# Mutating a minibinder against lumazine synthase

The target is 6,7-dimethyl-8-ribityllumazine synthase from Beijerinckia indica subsp. indica.

Target sequence: MAEPRRALAQMDDARISVGNARFLIIEAPYYEDIAAQLRAGAEAALTRAQARFDVVSVPGALEIPIALAIALDRAPALYQGAIALGCIIRGETYHFEIVANESARALTQLVVERKLPFGNGILTVETETQALERASVESGDKGGDAARAALALYRFSQEFGQVVEQAQIQAQRPVLTSGAR

Starting binder sequence: SWKLRLFKRVMMVLLKQLRPKLMAFREEVKQMAANGDDPAEVKEKIEIFRENMRILKEQMKDVRQ

Predicted complex (target, then binder):
């Protein structure tokens, strides 16, 4: 008797997917309408994946990298991934852009060093109209995209870890159980 | 220095928000145990809660000084 392959694949994907993983959303909700759309999209994507999450706020997008560093140090192992949400609308001066670029660089370096499943949903746009179109759950849904990126990285890390663990278990088995070709 | 002031300010903002999240996490773990979820996962999350609680208490002492 053969089990249905489709049902087994769905069950395996769900268990490998995120389980009870918890994600930290760090938002800078300076532009409230835009922030609400980003957050709604991210929360919807996490809820659909059956992930747990917490939302914390910082005053501005420039504080997000240091806030993430603090959270990783001061809340160890509580979060298995993170999502940054924010909006930077180009102002009148180029030094704002330089600071935003340095913050983005610092964020990337931090998450690579920590091997953190991470999604970046900080919008950098020319106008509020562009920001709203990218943030809107019904159009660009960039908050949802950021959450899906974090989820994908988390799933990758779990699938890779399961492959390594299975190989280590097989290497420990007696030759009679592992040696047949 | 201004970098230390920025760090302490962001720390305070985060600590005030993370404390209730940690309490909610404890309640979620208690519900997982009651629902008969994986005992090894429940044990691991209890240990995570305890370590985070210890760190939070140390952070509150530092802030008051």

Every structure and outcome here comes from computation, and none from measurement.

## 1. Phenylalanine in place of Asn52

Asn52, on the binder's second helix, touches target Ala75 and hydrogen-bonds to the backbone of target Pro76. Phenylalanine brings a large predicted loss, so asparagine stays. The mutant cannot be placed reliably on the target, perhaps because the ring needs more room and cannot supply that hydrogen bond.

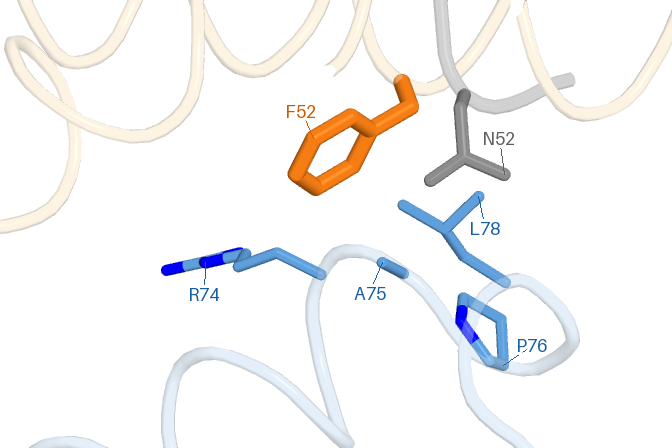
Phenylalanine (orange) in place of Asn52 (gray), with target Arg74, Ala75, Pro76 and Leu78 in blue. Throughout, dashed lines are the polar contacts of just the one model drawn; some don't hold up in repeat predictions, and the text doesn't count them.

## 2. Arginine in place of Lys21

On the binder's first helix, Lys21 lies against target Asp54 and hydrogen-bonds to the target backbone at Val55. The arginine mutant scores far below the parent sequence and is dropped. No dependable bound structure emerges. Since both residues are positive, the likely difficulty is fitting arginine's broader tip.

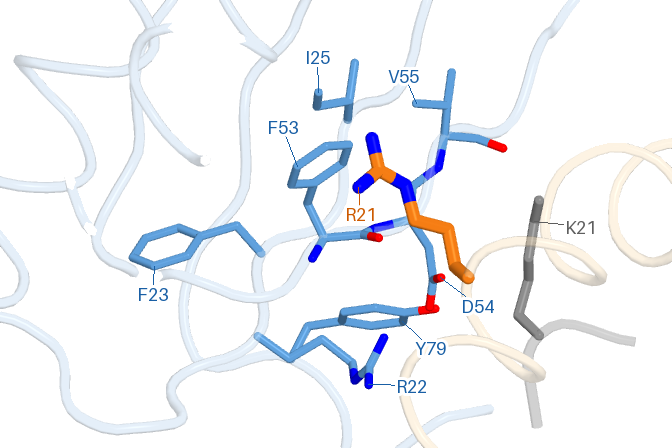
Arginine in place of Lys21, overlaid on the parent structure near target Asp54, Val55 and Tyr79.

## 3. Isoleucine in place of Val13

Val13, on the binder's first helix, only grazes target Ser57. Isoleucine is predicted to improve binding and joins the parent sequence. It rests against target Pro59, suggesting that one extra carbon brings the nonpolar proline ring within reach. Elsewhere, binder Glu28 gains packing against target Arg52.

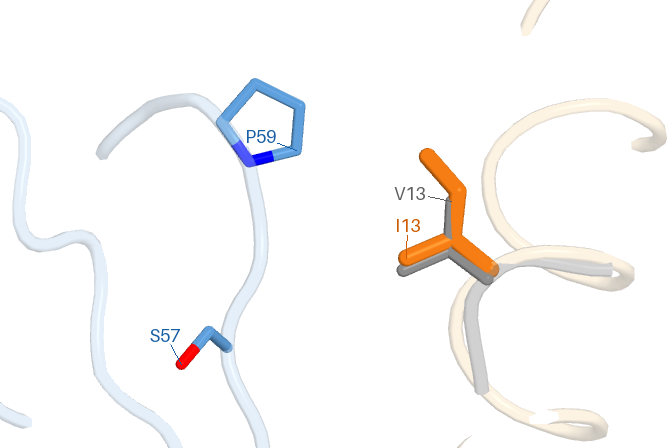
Isoleucine in place of Val13, beside target Ser57 and Pro59.

## 4. Asparagine in place of Gln59

Gln59, late in the binder's second helix, leans on target Arg74. With asparagine, computed binding goes down sharply, and the parent sequence keeps glutamine. The amide now sits on a side chain one carbon shorter, but the modelled complex is too uncertain for contacts to explain the loss.

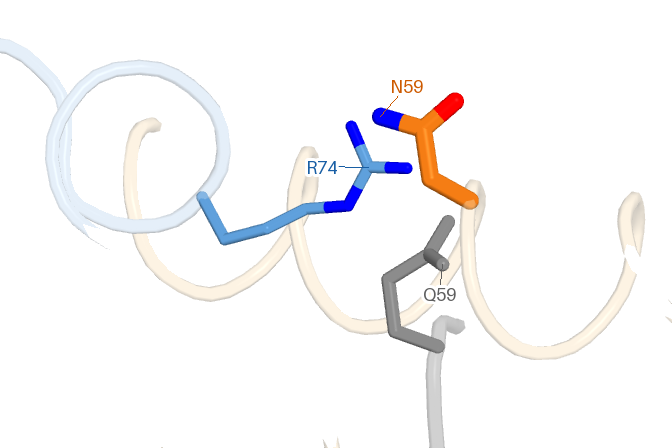
Asparagine in place of Gln59, overlaid on the parent structure beside target Arg74.

## 5. Tyrosine in place of Phe7

Early in the binder's first helix, Phe7 meets the nonpolar target residues Ile66 and Ile70. Tyrosine gives a predicted gain and is carried forward with Ile13. Its ring touches Ile70 but no longer Ile66, so these contacts do not explain the gain. The added hydroxyl may suit a partly exposed position.

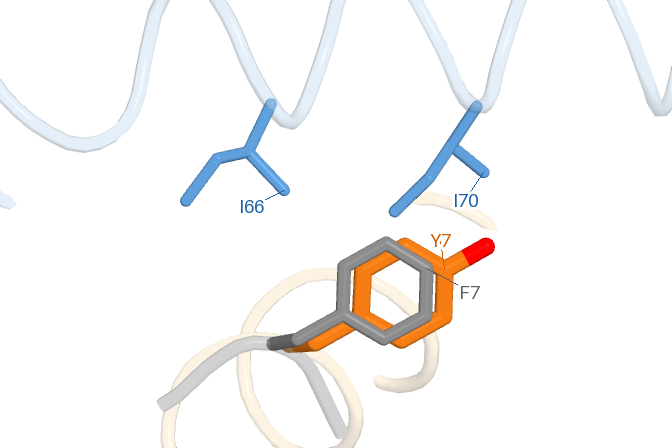
Tyrosine in place of Phe7, with target Ile66 and Ile70.

## 6. Tyrosine in place of Glu41

Glu41, on the binder's second helix, hydrogen-bonds to Asn20 in a target loop. The mutant scores about level with the parent sequence and is not adopted. Tyrosine lies against Asn20 without the hydrogen bond, so packing may roughly compensate for the polar contact.

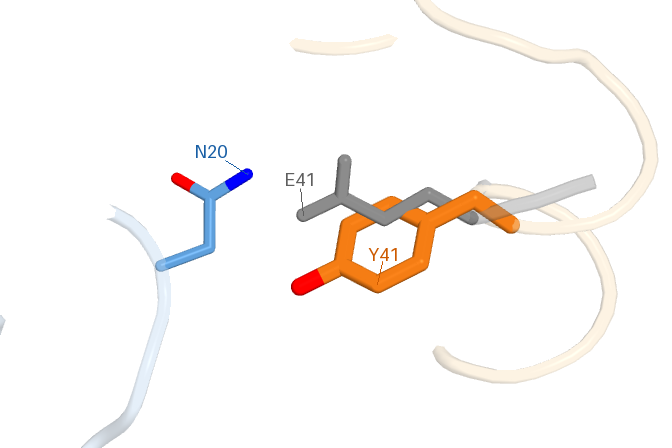
Tyrosine in place of Glu41, next to target Asn20.

## 7. Phenylalanine in place of Met11

Met11, on the binder's first helix, contacts target Ile70. Phenylalanine leaves computed binding essentially unchanged, and methionine stays. The ring touches both Ile70 and Arg74 of the target, but either hydrophobic side chain seems to cover this patch adequately.

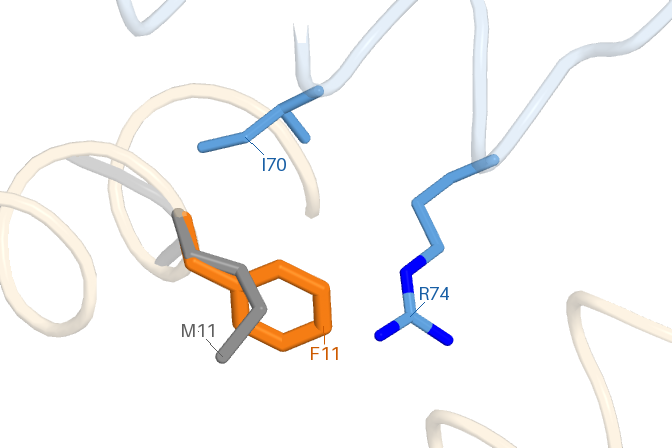
Phenylalanine in place of Met11, with target Ile70 and Arg74.

## 8. Tryptophan in place of Ile13

Binder Ile13 sits against Pro59 in a target loop. Tryptophan is expected to hurt binding badly, so isoleucine remains. The mutant hydrogen-bonds to the backbone of target Ser57, but the Pro59 contact disappears, as does the packing of binder Gln17 against Ser57. The bulky indole probably disturbs a fit worth more than the new bond.

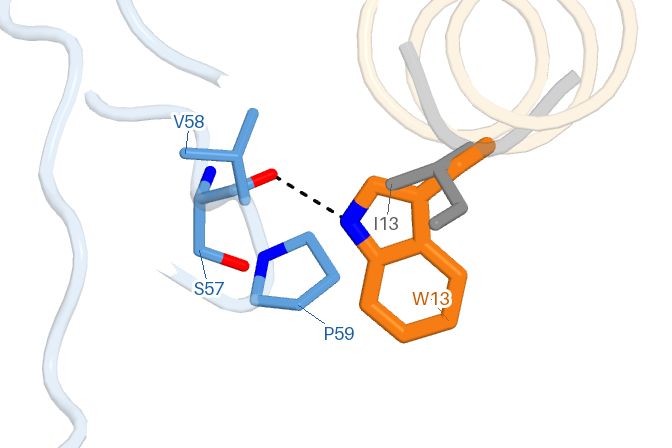
Tryptophan in place of Ile13, near target Ser57, Val58 and Pro59.

## 9. Aspartate in place of Glu28

Glu28, on the binder's first helix, forms salt bridges with Arg22 and Arg52 on the target's strands. Aspartate makes little predicted difference, and the parent sequence retains glutamate. Both bridges survive the shortening, plausibly because the long, flexible arginines can adjust to either acid.

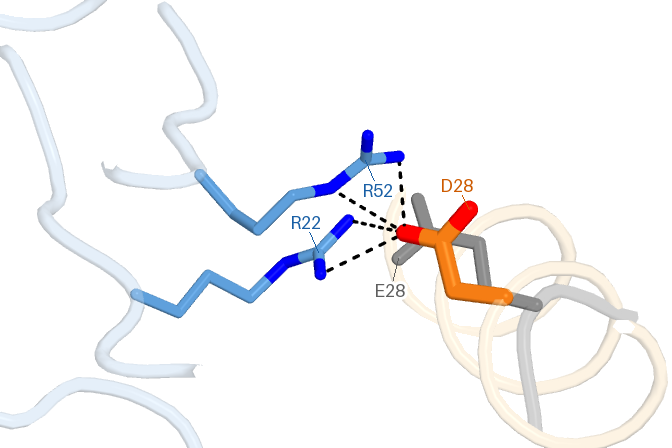
Aspartate in place of Glu28, with target Arg22 and Arg52.

## 10. Asparagine in place of Gln59, alongside Tyr7 and Ile13

Binder Gln59 still rests on target Arg74, in a parent sequence that now includes Tyr7. This mutant scores above the parent, and Asn59 is kept. Asparagine maintains the packing against Arg74 and adds a hydrogen bond to it.

The same mutation gives a large predicted loss in mutant 4, which differs only in having Phe7. In the present model, Tyr7 also hydrogen-bonds to Arg74, so it may hold the arginine where the shorter amide can reach it. A mutation's predicted effect can depend on residues far away in the sequence.

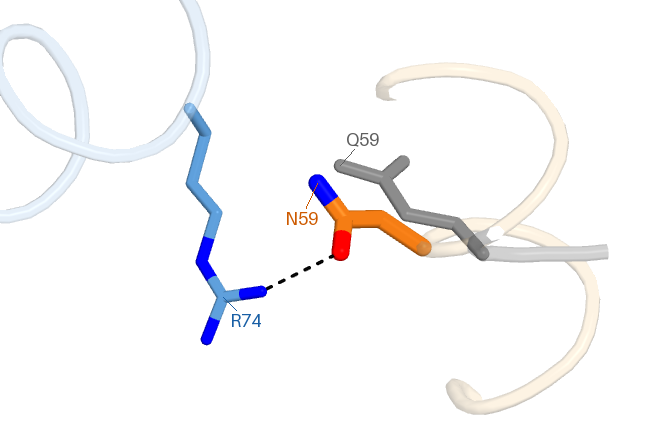
Asparagine in place of Gln59, beside target Arg74.

## 11. Serine in place of Leu18

Leu18, midway along the binder's first helix, touches target Tyr79. Serine is predicted to impair binding severely and is discarded. No trustworthy docking results, and a small polar residue presumably cannot replace leucine's nonpolar surface against the aromatic ring.

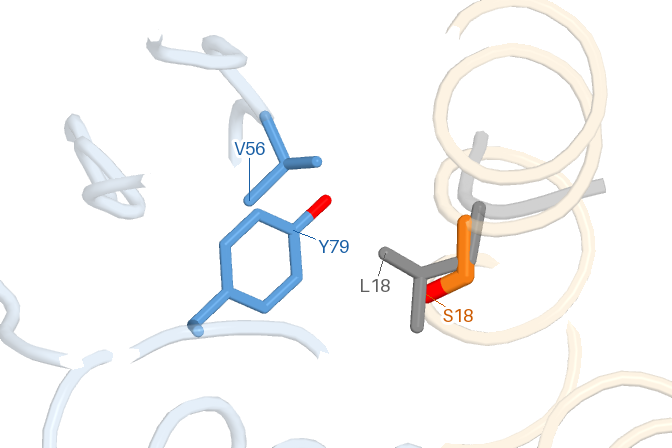
Serine in place of Leu18, overlaid on the parent structure near target Val56 and Tyr79.

## 12. Glutamate in place of Gln17

Gln17, on the binder's first helix, lies along the target strand at Val56 and Ser57 and hydrogen-bonds to the Ser57 backbone. Computed binding goes down steeply with glutamate, so glutamine stays. The mutant's placement is uncertain. Although similar in shape, glutamate lacks the amide's hydrogen-bond donor and brings a charge that may be costly to bury.

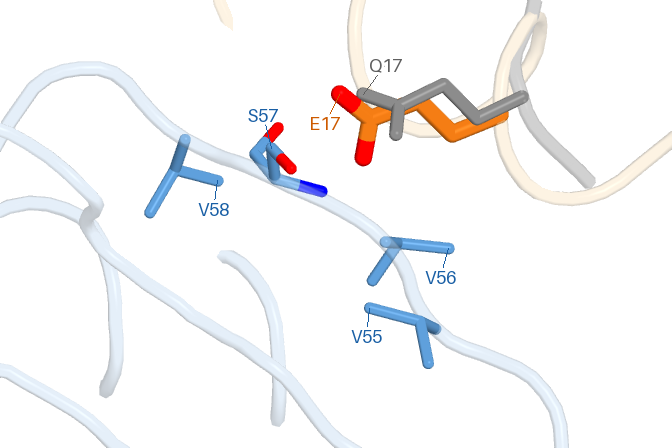
Glutamate in place of Gln17, overlaid on the parent structure along target Val55 to Val58.

## 13. Glycine in place of Leu14

On the binder's first helix, Leu14 nestles among target Val56, Ala67, Ile70 and Ala71, spanning a strand and a helix. Glycine causes a large predicted loss and is rejected. No bound arrangement is convincing. Removing the side chain probably empties this hydrophobic site, and glycine may also destabilize the binder's helix.

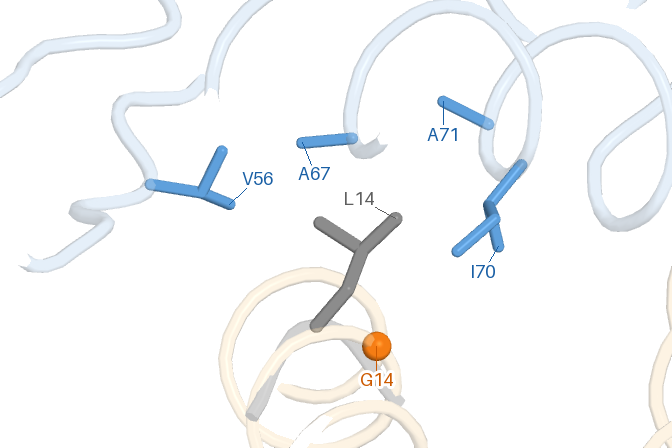
Glycine in place of Leu14, overlaid on the parent structure among target Val56, Ala67, Ile70 and Ala71.

## 14. Leucine in place of Asn59

Binder Asn59 both touches and hydrogen-bonds to target Arg74. The leucine mutant scores far below the parent sequence, which stands. Leucine still meets Arg74 but cannot hydrogen-bond, and binder Leu14 loses contact with target Ala71. The two side chains are similar in size, which suggests that polarity matters here.

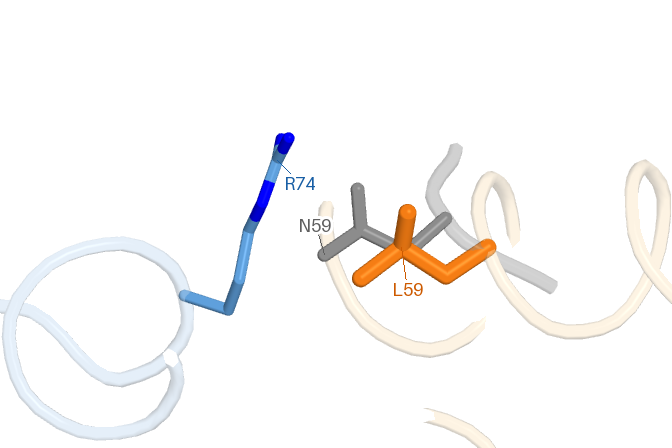
Leucine in place of Asn59, next to target Arg74.

## 15. Methionine in place of Gln17

Binder Gln17 contacts target Val56 and Ser57, bonding to the latter's backbone. Methionine is expected to hurt greatly and is not kept. This mutant has no reliable position on the target. Methionine is uncharged, so the missing amide is a likelier common cause than charge for both losses at this position.

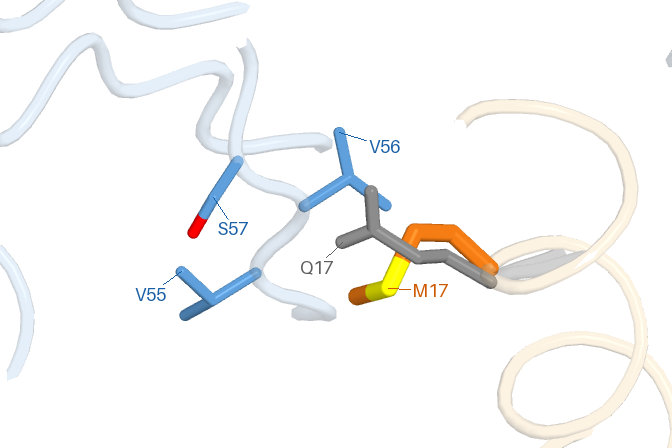
Methionine in place of Gln17, overlaid on the parent structure near target Val55, Val56 and Ser57.

## The best design and what the target favors

The best design is mutant 10, with tyrosine in place of Phe7, isoleucine in place of Val13 and asparagine in place of Gln59. It scores far above the start, and its interface is predicted with confidence.

Final binder sequence: SWKLRLYKRVMMILLKQLRPKLMAFREEVKQMAANGDDPAEVKEKIEIFRENMRILKENMKDVRQ

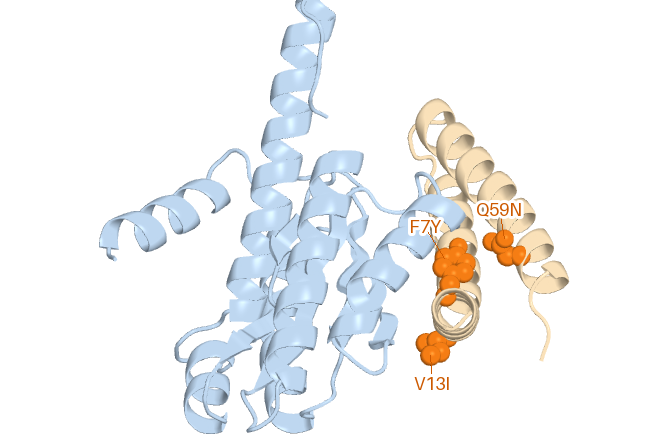
The final complex, with the target pale blue, the binder pale orange, and binder Tyr7, Ile13 and Asn59 as orange spheres.

The predictions favor a hydrophobic face on the binder's first helix: Leu14 between target Val56 and Ile70, Leu18 against target Tyr79, and a medium-sized Ile13 on target Pro59. Binder Val10 and Phe25 extend this face, although neither is varied here. Binder position 11 accepts methionine or phenylalanine.

Around that face, they favor particular polar side chains on the binder. Gln17 and Asn52 offer amides to the target backbone, Lys21 lies beside target Asp54, and Tyr7 and Asn59 share target Arg74, with Asn59 favored only alongside Tyr7. There is more freedom at binder position 28, where either acid pairs with target Arg22 and Arg52, and at 41, where glutamate and tyrosine fare alike.

The predictions argue against large rings at binder positions 13 and 52, tiny side chains at 14 and 18, arginine at 21, and giving up the amide at 17 or 59.